A minibinder against the Reyvirus head-to-tail stopper

The surface that the binder covers on its target, the head-to-tail stopper of a Reyvirus, joins a polar and aromatic strand region to a helix rich in charged residues, with short loops between them. The sequence used may be a single domain of the protein.

Target sequence: MADGFAFPYMVQTYSTVLDSWYDGSTWQDIRDASVALRDTARRTAANTEKRIVYRVPGSTEYGRDSRESLHIVWQGKRVPDWLGQSVASN

The starting design is a 92-residue minibinder.

Starting binder sequence: SIFDKIEKFVKEVSKEVKVERTDYTLILTFTALADEVVSIEENIHKVLGKKFKKTMTIKKLSEEKVAPGASGPKSAKYEVTVEVKSEKPVNN

In the starting complex, the first binder helix lies over target residues Ser15 to Leu18 and Tyr22. Binder Phe9 packs against Ser15, Val17, Leu18 and Tyr22, while binder Glu12 hydrogen-bonds to Ser15 and Thr16. Just beyond, binder Lys15 reaches the target backbone at Arg42. The second binder helix places Asp35 against target Ser25, Glu36 in a salt bridge with target Arg43, and Ser39 at the backbone of target Asp23. Binder Pro73, in a loop, covers target Trp27 and Ala36. No measured affinities support what follows: structures and outcomes alike are computed predictions. Each variant is compared with the template, the best design so far.

1. The first variant carries Lys15Asn, in the loop after helix 1. It scores about level with the template, which stays unchanged. Lys15 hydrogen-bonds to the backbone of target Arg42, pairs backbone to backbone with target Arg43, and packs against Arg42, Arg43 and Thr44. Asn15 keeps both hydrogen bonds but packs only on Arg43. The retained polar contacts probably offset the lost packing.

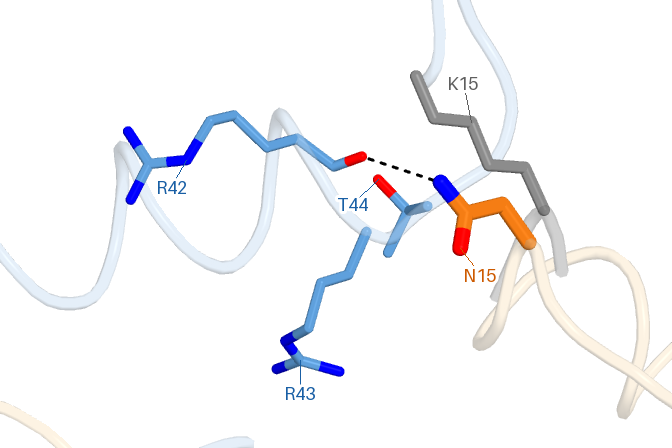
Close-up of Lys15Asn, with the old side chain in gray, the new one in orange and target residues Arg42, Arg43 and Thr44 in blue. Throughout, dashed lines are the polar contacts of just the one model drawn; the discussion ignores those that don't recur across predictions.

2. Ser39Thr alters helix 2 of the binder. The replacement is predicted to diminish binding strongly, and the template is retained. Ser39 hydrogen-bonds to the backbone of target Asp23 and packs against that residue. For Thr39 the model settles on no reliable placement, so its contacts cannot be read. Since threonine keeps the hydroxyl, the added methyl group may be what this spot cannot accommodate.

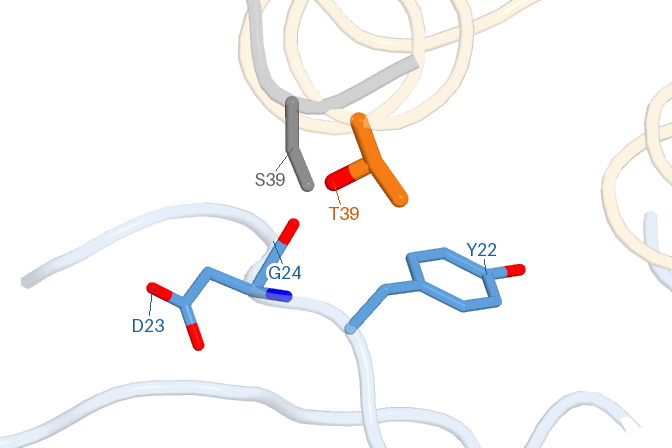
Close-up of Ser39Thr, laid onto the earlier design's pose, with target residues Tyr22, Asp23 and Gly24.

3. In Lys54Ala, the replacement falls in strand 3 of the binder. The variant scores far below the template and is not carried forward. Lys54 has no steady contact with the target, and the predicted complex of the alanine variant is too uncertain to interpret. The contacts therefore do not explain the loss; an effect on the binder itself is possible, but not shown.

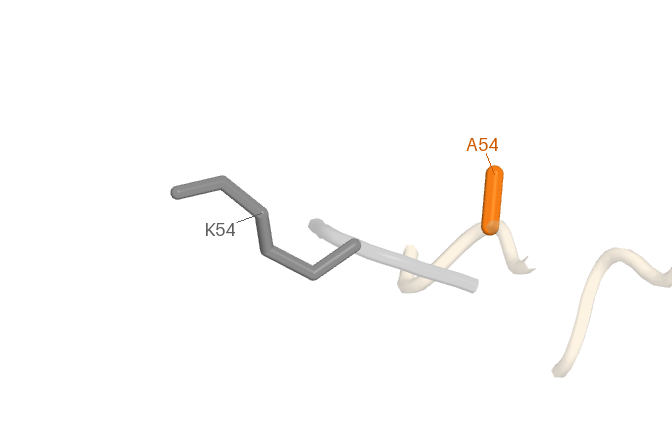
Close-up of Lys54Ala, laid onto the earlier design's pose, where no target residue is close enough to be drawn.

4. Glu12Gln changes a helix 1 residue at the centre of the polar contacts. It underperforms in silico, leaving the template as it was. Glu12 hydrogen-bonds to target Ser15 and Thr16, including the Thr16 backbone, and its own backbone pairs with that of target Ala45. No dependable arrangement is predicted for Gln12. Glutamine is similar in size but uncharged, so the negative charge may matter here.

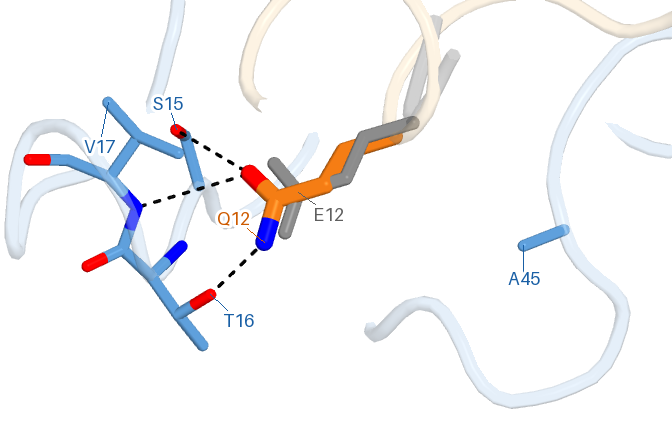
Close-up of Glu12Gln, with target residues Ser15, Thr16, Val17 and Ala45.

5. Asp35Phe puts an aromatic ring in helix 2, where the binder faces the target's strands. The calculation strongly disfavors it, and Asp35 remains in the template. Asp35 packs against target Ser25; the contacts of Phe35 are unknown because the modelled interface is not trustworthy. A large, apolar ring probably suits this polar neighbor less well than a small, charged side chain.

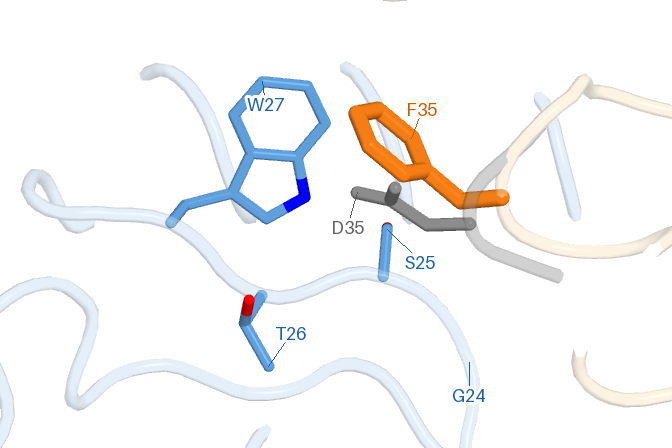
Close-up of Asp35Phe, with target residues Gly24, Ser25, Thr26 and Trp27.

6. Phe9Val replaces the aromatic residue of helix 1 with a smaller, branched one. The variant scores below the template, which keeps Phe9. That phenylalanine packs against target Ser15, Val17, Leu18 and Tyr22, whereas the prediction for Val9 gives no firm view of the interface. Valine is apolar too, but it lacks the ring and much of the bulk, which probably leaves this patch less well covered.

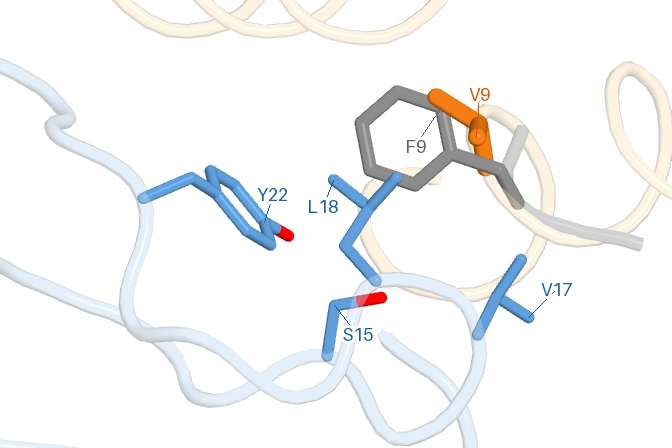
Close-up of Phe9Val, laid onto the earlier design's pose, with target residues Ser15, Val17, Leu18 and Tyr22.

7. With Thr31Ala, a strand 2 residue of the binder loses its hydroxyl. Predicted binding is essentially unchanged, and the template stands. Both Thr31 and Ala31 make only light contact with target Arg43. Elsewhere, binder Ser39 no longer packs against target Asp23. The hydroxyl at position 31 therefore appears to contribute little.

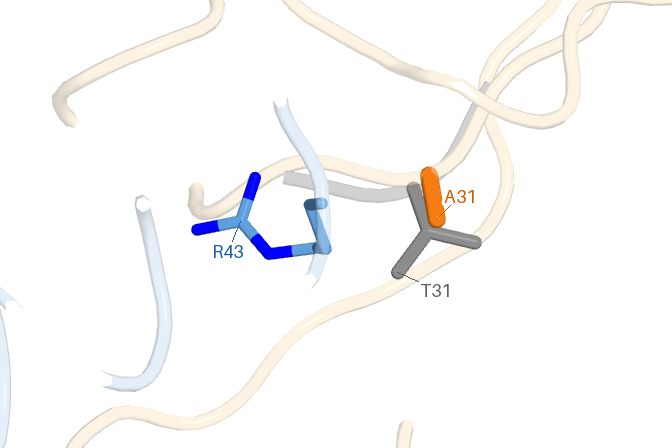
Close-up of Thr31Ala, with target residue Arg43.

8. Phe9Met returns to the aromatic position of helix 1, this time with a long, flexible side chain. It is predicted to destabilize the complex markedly, so Phe9 stays. The template's ring touches target Ser15, Val17, Leu18 and Tyr22; Met9 yields no pose firm enough to compare. Methionine restores length and apolar character but not aromaticity, which suggests that the ring itself counts.

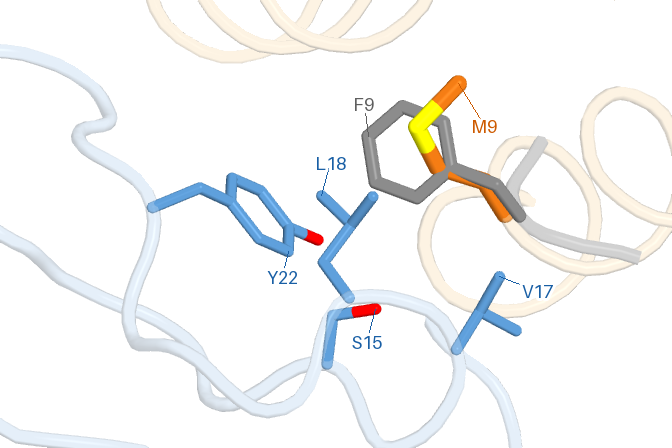
Close-up of Phe9Met, laid onto the earlier design's pose, with target residues Ser15, Val17, Leu18 and Tyr22.

9. Phe9Leu tests another apolar side chain at the same position. This variant too falls far below the template in silico, and it is set aside. Leu9 is left without a well-defined predicted interface, in contrast to the packing of Phe9 on target Ser15, Val17, Leu18 and Tyr22. Like valine and methionine, leucine has no aromatic ring, the simplest feature that all three replacements lack.

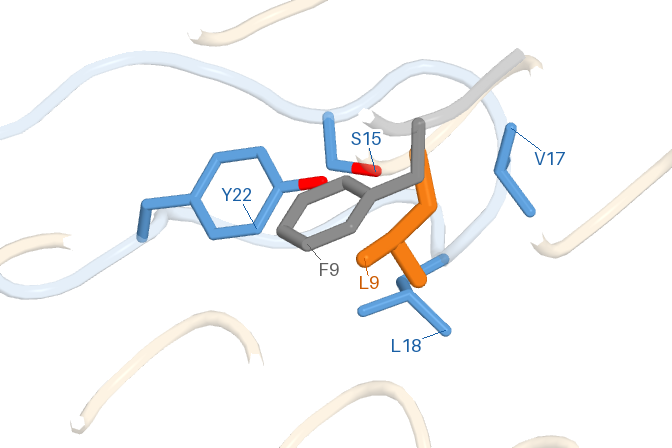
Close-up of Phe9Leu, with target residues Ser15, Val17, Leu18 and Tyr22.

10. Lys11Trp introduces a large aromatic residue into helix 1. The calculation disfavors it, and the template keeps Lys11. The lysine only grazes target Ala45, and the modelled pose of the tryptophan variant is too doubtful to show what replaces that touch. The change removes a positive charge and adds bulk, either of which may be unfavorable.

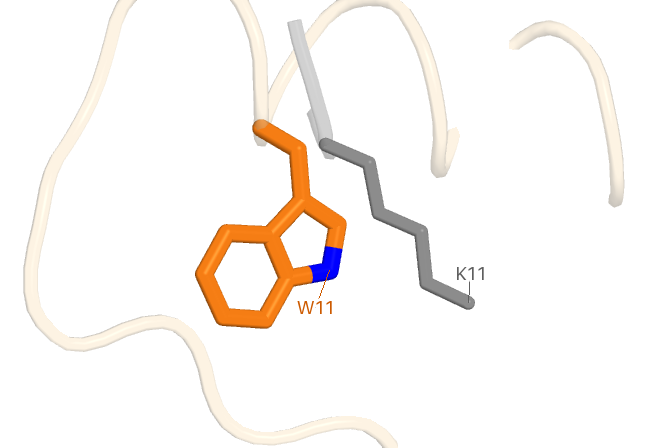
Close-up of Lys11Trp, where no target residue is close enough to be drawn.

11. Lys8Ala shortens a helix 1 side chain and removes its charge. The variant outperforms the template in silico, and Ala8 is carried forward. Lys8 and Ala8 both pack against target Val17, so the contact survives the truncation, although binder Glu36 no longer packs against target Gly24. A small, apolar residue may simply suit the apolar valine better than a charged one.

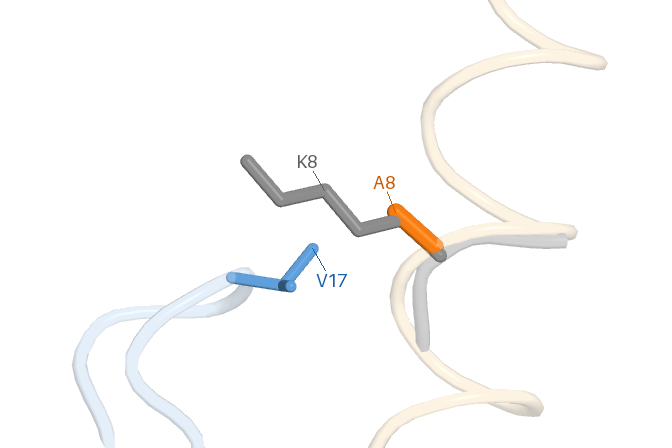
Close-up of Lys8Ala, with target residue Val17.

12. Lys11Arg, made on the template with Ala8, exchanges one positive charge for another. It scores about the same, and Lys11 is kept. Arginine touches target Ala45 as lightly as lysine does. Together with the tryptophan result, this suggests that the position tolerates a positively charged side chain, even though its direct contact is slight.

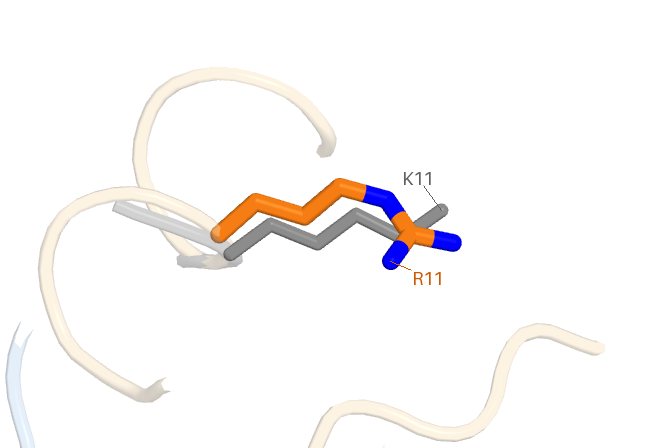
Close-up of Lys11Arg, where no target residue is close enough to be drawn.

13. Val13Ala trims an apolar side chain near the end of helix 1. The replacement is predicted to boost binding, and Ala13 joins Ala8 in the template. Val13 packs against target Tyr22; Ala13 only skims Tyr22, Arg43 and Thr44. At the same time, binder Pro73 gains packing on target Asp39. The smaller side chain may relieve crowding, though the contacts do not prove it.

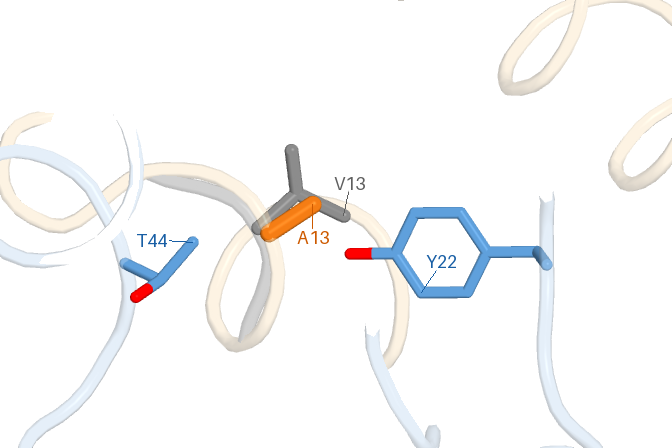
Close-up of Val13Ala, with target residues Tyr22 and Thr44.

14. Ser14Ile places a larger, apolar residue in the loop after helix 1. The calculation favors the variant, and Ile14 enters the template beside Ala8 and Ala13. Where Ser14 merely brushes target Arg43, Ile14 packs against it. Binder Lys15 also gains packing on target Ala45, while Ser39 loses its packing on target Asp23. The added apolar bulk probably covers the carbon-rich part of the arginine side chain.

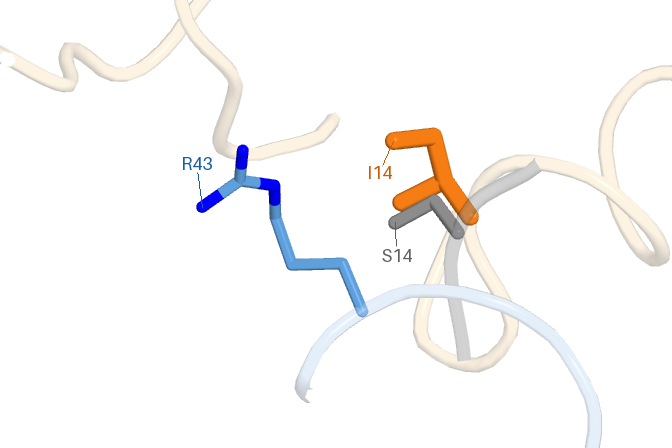
Close-up of Ser14Ile, with target residue Arg43.

15. Leu33Phe enlarges a loop residue of the binder. Despite its size, the new side chain is predicted to weaken binding, and the template keeps Leu33. Leucine lightly touches target Ser25, Asp39, Thr40 and Arg43, whereas Phe33 packs against Ser25, Trp27, Ala36 and Asp39. Further contacts appear at binder Thr31, Asp35 and Glu36, but Pro73 loses its packing on target Asp39. The contact changes do not account clearly for the result.

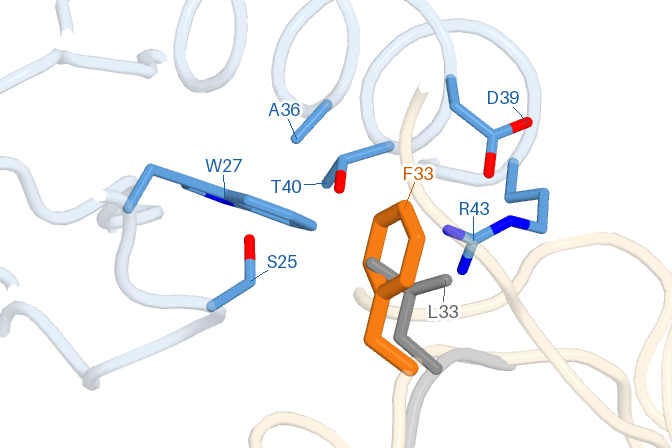
Close-up of Leu33Phe, with target residues Ser25, Trp27, Ala36, Asp39, Thr40 and Arg43.

16. Ser71Lys adds a positive charge to a binder loop. The variant is predicted to bind about as well as the template, which does not change. Ser71 grazes target Trp27 and Asp32; Lys71 grazes only Asp32. Opposite charges could attract here, but no salt bridge is predicted, in keeping with the neutral outcome.

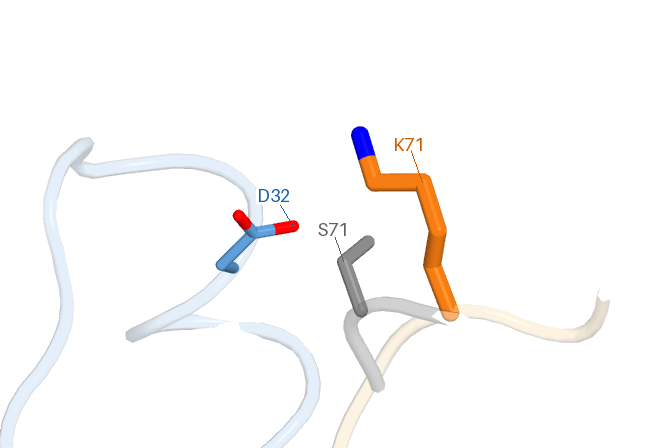
Close-up of Ser71Lys, with target residue Asp32.

17. Lys74Asn removes a positive charge from the same loop. It scores below the template, so Lys74 remains. Neither side chain holds a steady contact with the target, but neighboring Pro73 loses its packing on target Asp39. That indirect change may contribute to the weaker prediction.

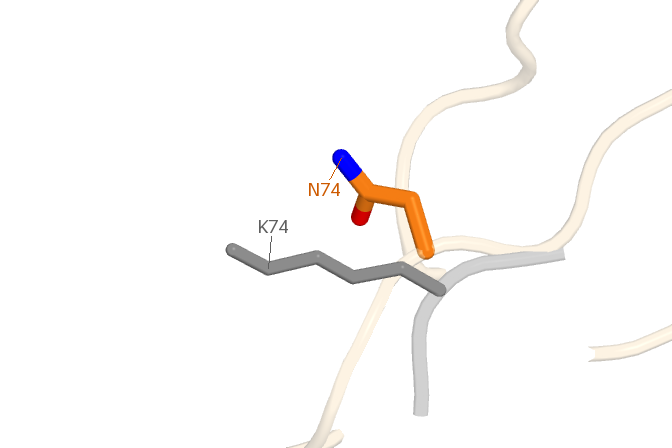
Close-up of Lys74Asn, where no target residue is close enough to be drawn.

18. Ala70Ser adds a hydroxyl to the loop. Its predicted binding matches that of the template, and Ala70 is retained. Neither residue makes a steady contact with the target, which fits the lack of effect from this small change.

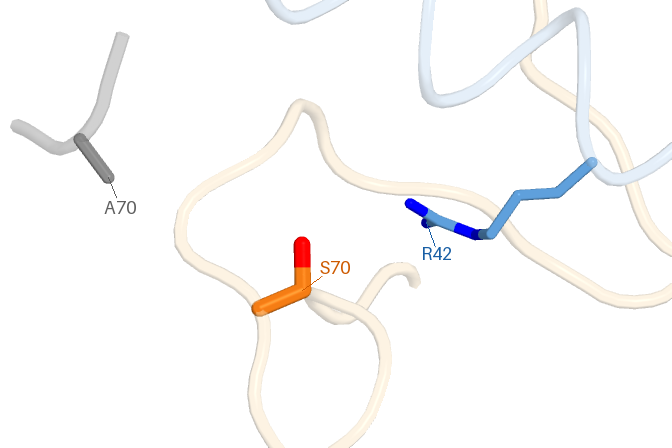
Close-up of Ala70Ser, with the old binder laid onto the new pose and target residue Arg42.

19. Ser75Ala removes a hydroxyl further along the loop. The replacement is predicted to diminish binding, and Ser75 stays in the template. Both side chains only skim target Arg43, and the backbone of binder Thr31 even gains a hydrogen bond to that residue. The listed contacts leave the loss unexplained.

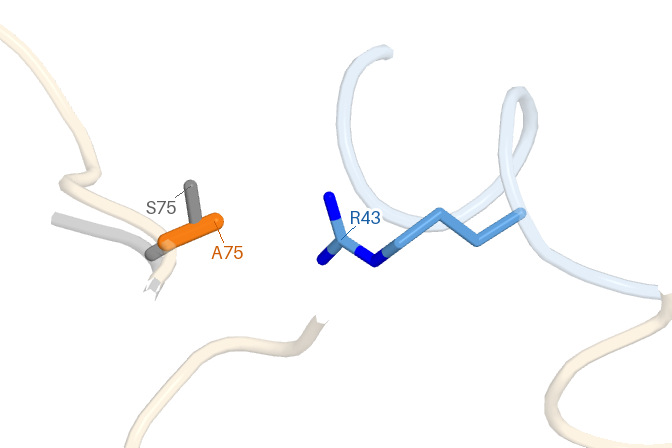
Close-up of Ser75Ala, with target residue Arg43.

The best design overall is therefore the Lys8Ala/Val13Ala/Ser14Ile variant, which is predicted to bind far better than the starting design.

Final binder sequence: SIFDKIEAFVKEAIKEVKVERTDYTLILTFTALADEVVSIEENIHKVLGKKFKKTMTIKKLSEEKVAPGASGPKSAKYEVTVEVKSEKPVNN

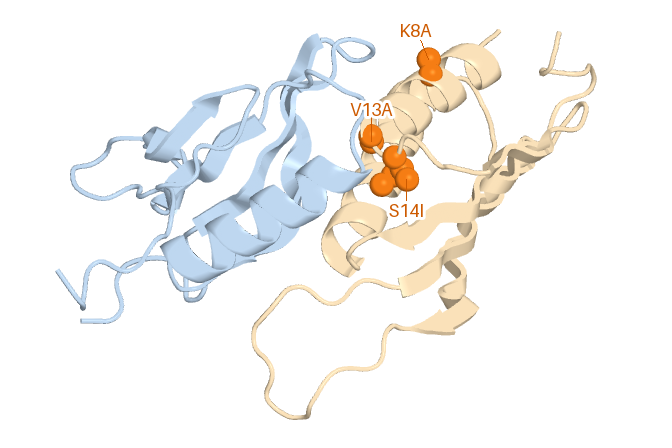
The whole final complex, with the target in pale blue, the binder in pale orange and the side chains that differ from the start as orange spheres.

What this target wants from a binder, as far as the predictions show, is an aromatic anchor framed by well-placed polar groups. They favor phenylalanine at binder position 9, over target Val17, Leu18 and Tyr22; valine, leucine and methionine all fall short. Beside it, they favor small, apolar alanine at positions 8 and 13, and bulkier isoleucine at 14 against target Arg43. Glutamate at 12 and serine at 39 are best left alone, since even close relatives score lower. Position 15 accepts lysine or asparagine, which both reach the backbone of target Arg42, and position 11 accepts lysine or arginine but not tryptophan. In helix 2, aspartate at 35 is preferred to phenylalanine, while Glu36 keeps its predicted salt bridge with target Arg43, though no replacement tests it. Pro73 covers target Trp27 and Ala36, and changes at nearby 74 and 75 are disfavored. The predictions advise against large aromatic residues at 11, 33 and 35, and against assuming that a residue without target contacts, such as Lys54, is free to change.